Designing a minibinder against a bacterial RidA family protein

The target is a bacterial RidA family protein with this sequence: MKVLPYSPYILKGNILFISGQLGINENNEIVSDDATEQFKQALKNLNNILLSTGFSKEDIVKTTIFITDESYFSQINEEFSKFFDNHKPTRTTIIVKALPKSAKVEIEAIAIK

The starting binder has this sequence: SAEREQFEFILQYAKGAYVNKALEGKPETEDEAFAEFLVRQFRFHEVDVPREELDELLAKYGYTLAEVKAKVEAHAERVLNR

Folding the sequences together gives this model.
């Protein structure tokens, strides 16, 4: 079995570190050319990790969002707000030259119980 | 071993992915549907395991498909019934 040099997440005590999530489906393929659809899927993949570890969205204290174009910002904000509802984690947004798999958006997070 | 640790991470991840499918009203409850779901979880983590090799891989680490399915379903029940 191929062994990757990183973990999808690490739970250390009460702190959950979540690797950057891309908008990929279960076939490891980018779900859409549309940044909003990629971000919605990335959030679903993030939520899979929360559900696997007994954490909830309200436990997320820090997010970092990478986008490849500033024009995605308002759509990203809308979906971010829908996902977290009344919770407001801290957030850094960075515009980058490129992301893996030619993705348009990536999100990483830290959660604490 | 690093291989065993990665295998166990993928099984743990599958638990959360399954909870999400159940929340969407689309749980993979049939045995072969669950097997294909599990193959997709390995593929999501860049591990290509054809369906015909899955049972042997699970057995290598001391699992049967039925045991994995039971653990995944039990996890979902605990999460959704809280």
């Amino acid at each position: 079995m191929k062994v990757l040099p990183y973990s999808p997440y690490i739970l250390k005590g009460n702190i959950l570190f979540i690797s950057g999530q891309l908008g990929i489906n279960e076939n490891n393929e980018i779900v859409s050319d549309d940044a909003t659809e990629q971000f919605k899927q990335a959030l679903k993949n993030l939520n899979n990790i929360l559900l696997s570890t007994g954490f909830s969205k309200e436990d997320i204290v820090k997010t970092t969002i990478f986008i490849t174009d500033e024009s995605y910002f308002s759509q990203i904000n809308e979906e971010f707000s829908k996902f977290f509802d009344n919770h407001k984690p801290t957030r850094t947004t960075i515009i980058v030259k490129a992301l893996p798999k030619s993705a348009k958006v990536e999100i990483e997070a830290i959660a604490i119980k | 071993s690093a291989e065993r640790e990665q295998f166990e991470f993928i099984l743990q991840y599958a638990k959360g992915a399954y909870v999400n499918k159940a929340l969407e009203g689309k749980p993979e409850t049939e045995d072969e549907a669950f097997a294909e779901f599990l193959v997709r979880q390995f593929r999501f983590h860049e591990v290509d395991v054809p369906r015909e090799e899955l049972d042997e891989l699970l057995a290598k680490y001391g699992y049967t498909l039925a045991e994995v399915k039971a653990k995944v379903e039990a996890h979902a029940e605990r999460v959704l019934n809280r």

All structures and binding outcomes described here are computational predictions, not measurements.

Round 1. Each substitution is made in the template, the best design so far, which for now is the starting binder. Y61F removes the hydroxyl from Tyr61, a residue in the binder's third helix that only grazes the target's Met1. Would you expect it to improve or spoil binding? Prediction: It seems to do neither. Phe61 has no lasting contact with the target, although the binder's Gln6, Phe7 and Phe42 now touch Met1. The hydroxyl probably contributes little this far out on the rim. The template keeps Tyr61.

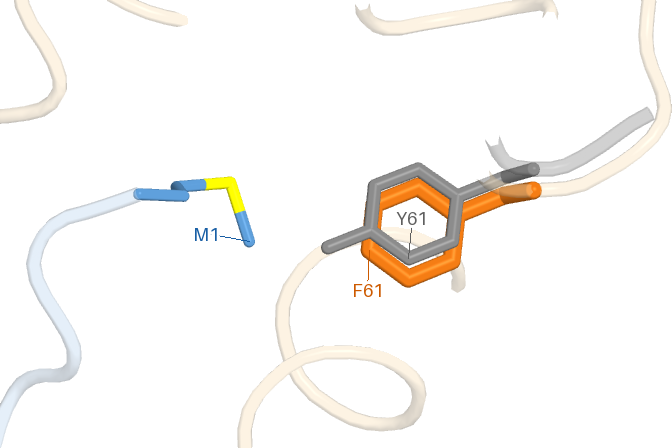
Y61F near the target's Met1, with the old side chain in gray, the new one in orange and target residues in blue. The close-ups each come from a single predicted structure, whose polar contacts are dashed; the text goes by what most predictions agree on, which may be fewer bonds.

Round 2. Phe44, in the binder's second helix, lies against the target's Ile24, Asn25 and Glu26 in a loop and Asn45 in a helix. Is there any binding benefit from F44I? Prediction: None, it is a major liability. Ile44 touches only Ile24 and Glu26. The binder's Lys21 also loses its salt bridge to Glu26, and its Asn20 leaves the target's Leu51. Isoleucine is hydrophobic too, but its short, branched shape apparently cannot span the site as a flat ring does. Phe44 stays.

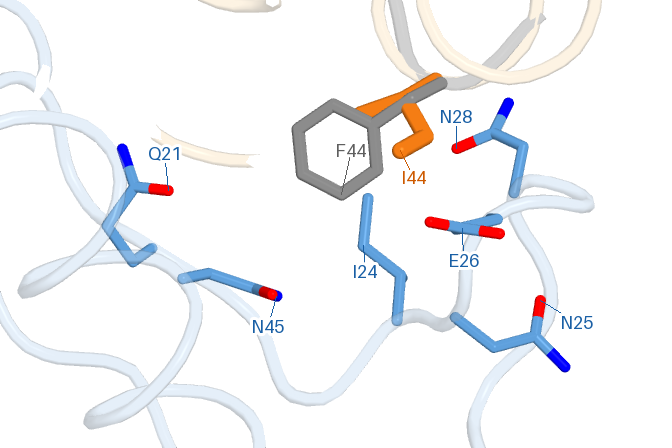
F44I among the target's Ile24, Asn25, Glu26 and Asn45.

Round 3. Tyr13, in the binder's first helix, rests on the target's Asn48 and Ile49, hydrogen bonds to Asn48, and bonds through its backbone to Ser52. Should the Y13N variant bind worse than the template? Prediction: Yes, worse. Asn13 keeps only the backbone bond to Ser52. The binder's Asn20 loses touch with Leu51, while its Phe9 picks up the target's Ser7. Asparagine can form hydrogen bonds, but it likely lacks the reach and surface that let tyrosine cover this helix. The substitution is dropped.

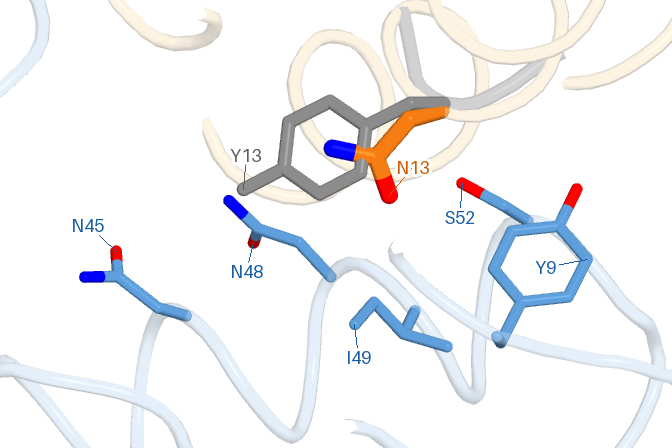
Y13N beside the target's Asn48, Ile49 and Ser52.

Round 4. Val19, farther along the binder's first helix, leans on the target's Leu51. V19A trims it to a single methyl group. Does this impair binding? Prediction: No, it improves binding. Ala19 still touches Leu51, and new contacts appear from the binder's Ala17 to Asn48, Leu23 to Leu51 and Gln6 to Met1. A smaller side chain may let the two helices settle closer together, and alanine also suits a helix better than valine does. The V19A design becomes the template.

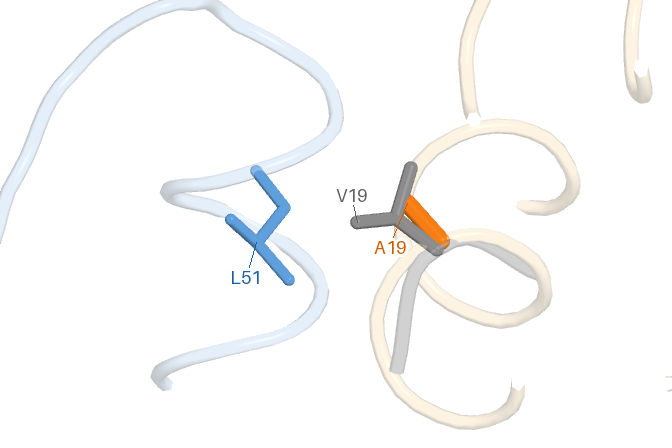
V19A next to the target's Leu51.

Round 5. Arg43, in the binder's second helix, lies along Asn27 in the target's loop and hydrogen bonds to it. Where does R43Q belong: stronger binder, weaker binder or no change? Prediction: Weaker binder. Gln43 still touches Asn27, but the hydrogen bond is gone. Arginine's length and several donor groups probably make that bond easier to form, and its positive charge may suit a loop that carries Glu26. The template retains Arg43.

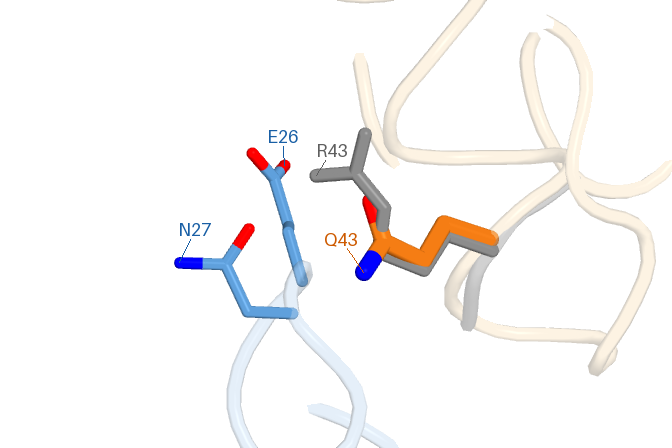
R43Q by the target's Glu26 and Asn27.

Round 6. F44V puts valine in place of the binder's ring that contacts the target's Ile24, Asn25, Glu26 and Asn45. Does it make the binder bind better? Prediction: No, it binds far worse. Val44 reaches only Glu26. Like isoleucine, valine branches close to the backbone, and it presumably leaves much of the space between the target's loop and helix unfilled. It is not carried forward.

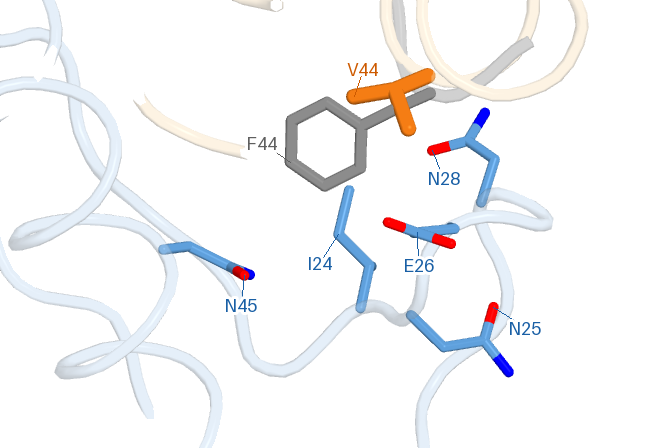
F44V with the target's Ile24, Asn25, Glu26 and Asn45.

Round 7. Gly16, in the binder's first helix, faces the target's Asn48, Leu51 and Ser52 with only the lightest contact. Does adding a small polar side chain with G16S tend to improve or spoil binding? Prediction: It spoils it badly. Ser16 hydrogen bonds to the backbone of Ser52, and the binder's Glu3 and Phe42 gain contact with Met1. However, its Tyr13 loses the hydrogen bond to Asn48, Ala17 leaves that same residue, and Gln6 leaves Val3. The helices seem to pass so closely here that even serine disturbs their fit. Gly16 remains.

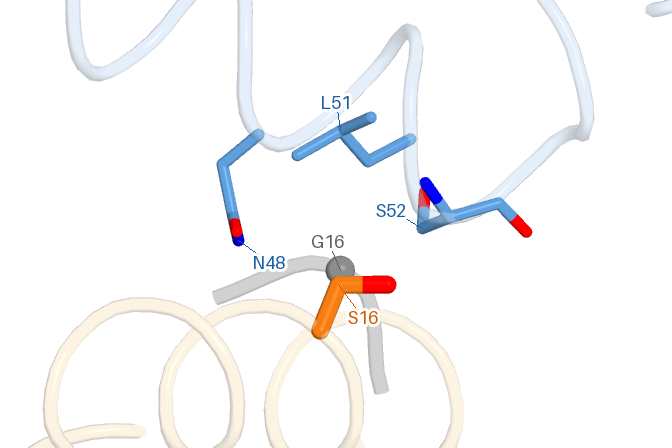
G16S facing the target's Asn48, Leu51 and Ser52.

Round 8. F44W offers a larger ring system where the binder's Phe44 meets the target's Ile24, Asn25, Glu26 and Asn45. Does it bring any benefit? Prediction: No, it is a liability, though a smaller one than isoleucine or valine. Trp44 touches Ile24, Asn25 and Asn45 but not Glu26. The binder's first helix also loses contacts, from Glu3 to Val3, Ala17 to Asn48 and Leu23 to Leu51. A flat ring appears to suit the site, but this one may be bulky enough to shift the binder. The template is unchanged.

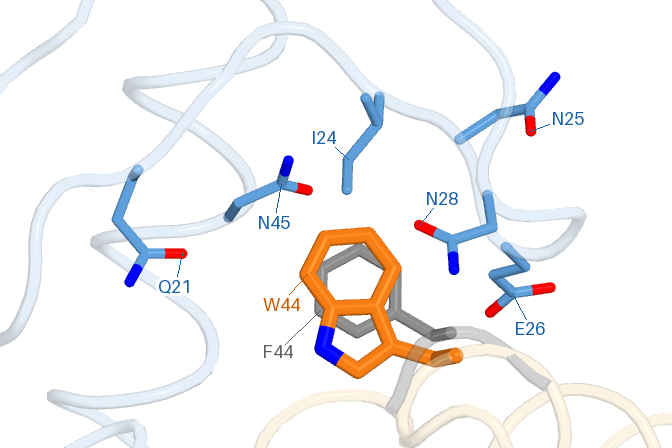
F44W amid the target's Ile24, Asn25, Glu26 and Asn45.

Round 9. Much of what the binder's Phe44 touches is polar, namely the target's Asn25, Glu26 and Asn45, alongside the nonpolar Ile24. F44N supplies a polar amide. Should this variant bind worse than the template? Prediction: Yes, far worse. Asn44 contacts only Glu26 and forms no hydrogen bond with the target. The binder's Lys21 loses its salt bridge to Glu26, and Glu3 and Ala17 lose their contacts with Val3 and Asn48. Polar residues also offer surfaces to pack against, and asparagine is probably too small to cover them. Phe44 is kept.

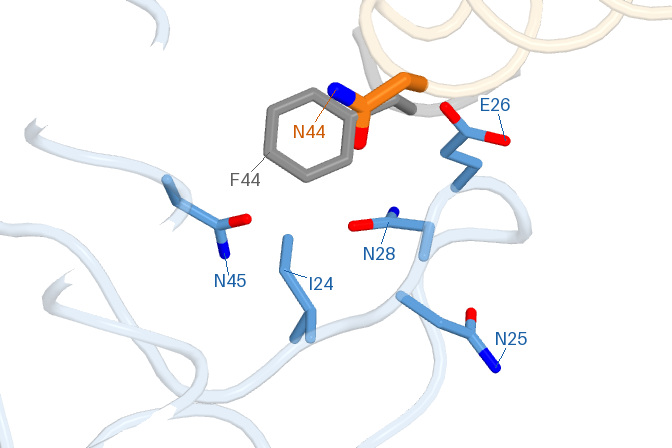
F44N near the target's Ile24, Asn25, Glu26 and Asn45.

Round 10. Phe7, early in the binder's first helix, touches the target's Met1 in the template. F7Y adds a hydroxyl to its ring. Is binding impaired? Prediction: No, it is left about the same. Tyr7 keeps the contact with Met1. The binder's Glu3 gains that residue as Gln6 loses it, and Leu23 slips off Leu51. The ring seems to serve equally well either way, with the hydroxyl finding no partner on the target. The template keeps Phe7.

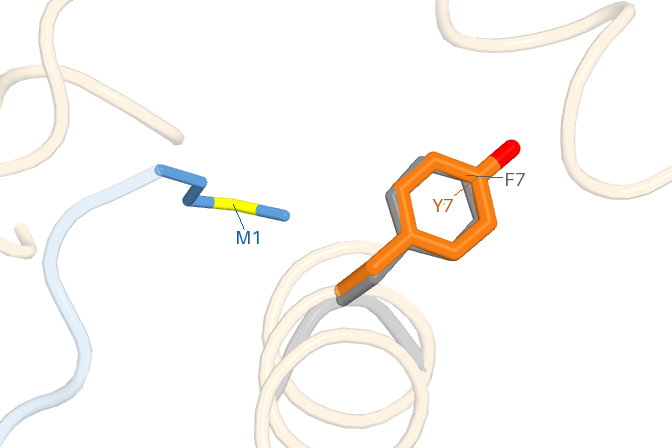
F7Y beside the target's Met1.

Round 11. Gln41, in the binder's second helix, hydrogen bonds to the target's Glu26. Does Q41Y give a stronger binder, a weaker binder or no change? Prediction: A much weaker binder. Tyr41 presses against Glu26 without the hydrogen bond, and the binder's His45 loses contact with the target's Pro8. A carboxylate at an interface generally needs well-placed donors, so trading the amide for a bulky ring likely removes a partner and crowds the site. Gln41 stays.

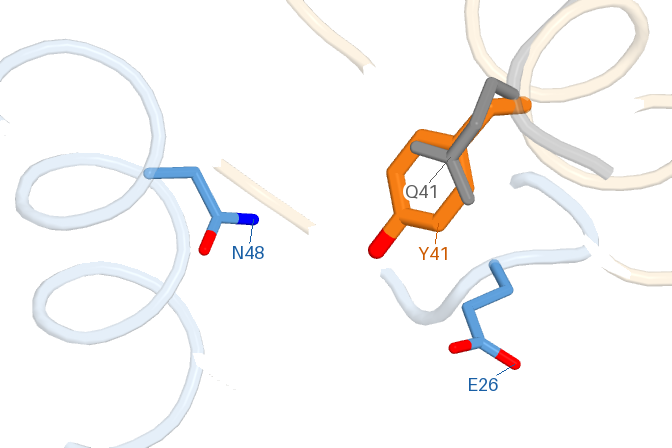
Q41Y with the target's Glu26 and Asn48.

Round 12. Gln12, in the binder's first helix, hydrogen bonds to the backbone of the target's Ser52. Q12T makes this side chain shorter and branched. Does the binder bind better? Prediction: Yes, binding goes up. Thr12 sits against Ser52 and bonds to it through its own backbone, and the backbones of the binder's Tyr13 and Gly16 now bond to Ser52 as well. Contacts from the binder's Gln6 to Met1 and His75 to Ser52 are lost. The compact side chain may help Ser52 nestle against the binder's main chain. The design with V19A and Q12T becomes the template.

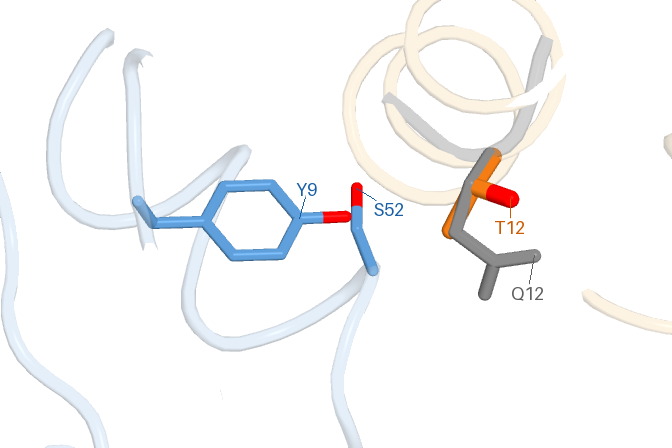
Q12T near the target's Tyr9 and Ser52.

Round 13. In this template, the backbone of the binder's Gly16 hydrogen bonds to the target's Ser52. G16D introduces a short acidic side chain there. Would that improve or spoil binding? Prediction: It spoils it severely. The model cannot place this binder on the target with confidence, so there are no new contacts to interpret. As with serine, lack of room is a plausible cause, and burying a charge would add to the cost. The substitution is discarded.

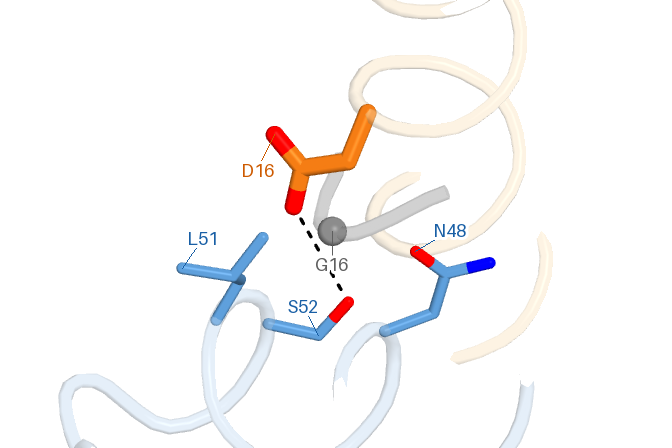
G16D by the target's Asn48, Leu51 and Ser52.

Round 14. Next door in the binder's first helix, Ala17 rests against the target's Asn48. Is there a benefit from the long, positively charged side chain of A17K? Prediction: None, it is a serious liability. No reliable bound arrangement emerges, so contacts cannot explain the result. One possibility is that lysine does not fit where a methyl group already meets the target's helix. Ala17 is retained.

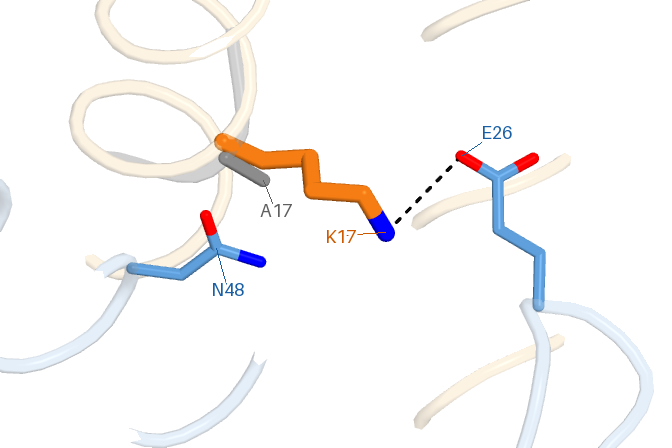
A17K with the target's Glu26 and Asn48.

Round 15. The binder's Ala19 touches the target's Leu51, and A19L gives that leucine a larger hydrophobic partner. Should the variant bind worse than the template? Prediction: Yes, much worse. Leu19 still touches Leu51, but the binder's Ala17 leaves Asn48, and its Asn20 loses a hydrogen bond to the backbone of the target's Lys44. Gaining a contact from Gln6 to Met1 and separating the binder's Glu28 from the like-charged Glu26 do not compensate. With alanine also predicted to beat valine, the likely lesson is that bulk here holds the helices apart. Ala19 stays.

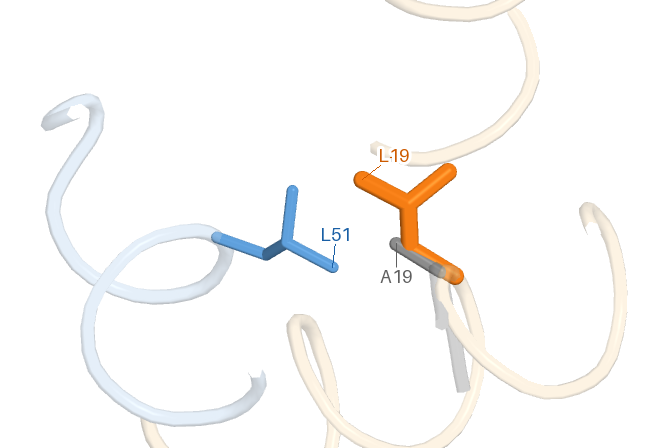
A19L against the target's Leu51.

Round 16. F44H puts a smaller, polar ring where the binder's Phe44 contacts the target's Ile24, Asn25, Glu26 and Asn45. Does it impair binding? Prediction: Yes, though less severely than isoleucine, valine or asparagine did in their rounds. His44 touches Ile24 and Glu26, hydrogen bonds to the backbone of Asn25, and makes a main-chain bond with Glu26, but it misses Asn45. The binder's Asn20 loses its bond to the target's Lys44, while its Glu28 moves away from Glu26. The new hydrogen bonds apparently do not make up for phenylalanine's fuller coverage. The template keeps Phe44.

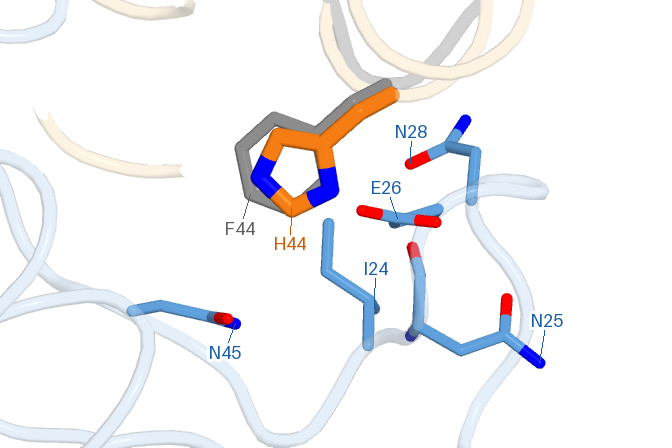
F44H among the target's Ile24, Asn25, Glu26 and Asn45.

The best design overall carries V19A and Q12T. It has a confidently modelled interface and is predicted to bind far better than the starting binder. Its sequence is: SAEREQFEFILTYAKGAYANKALEGKPETEDEAFAEFLVRQFRFHEVDVPREELDELLAKYGYTLAEVKAKVEAHAERVLNR

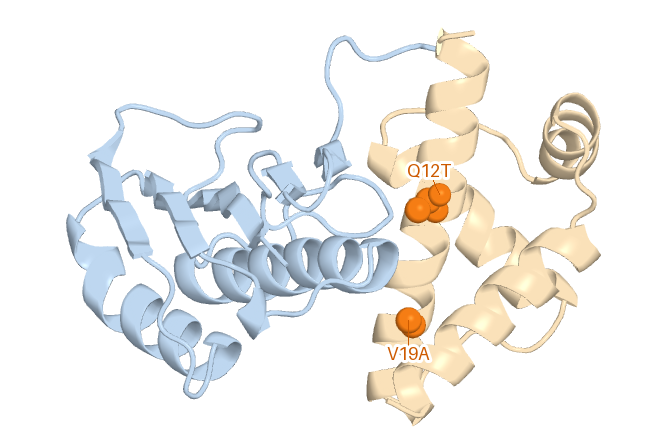
The whole final complex, with the target in pale blue, the binder in pale orange and the side chains that differ from the start as orange spheres.

Along the target's helix from Lys44 to Ser52, the predictions favor a close approach by the binder's first helix. That means compact threonine at binder position 12, glycine at 16, and alanine at 17 and 19, with Tyr13 reaching over Asn48 and Ile49. The binder's Asn20 and Glu24 add hydrogen bonds and a salt bridge here in the model, though neither was varied.

At the target's loop from Ile24 to Asn27, the predictions favor phenylalanine at binder position 44, bridging to Asn45. Other rings cost less than nonaromatic side chains, but none matches it. Around it they favor hydrogen bond donors, Gln41 for Glu26 and Arg43 for Asn27, while the untested Lys21 and Arg40 form salt bridges with Glu26. Near the target's Met1, phenylalanine and tyrosine fare about equally at binder positions 7 and 61. The changes to avoid, by these predictions, are adding bulk at 16, 17 or 19, shrinking Tyr13, replacing Phe44, and giving up the hydrogen bonds made by Gln41 and Arg43.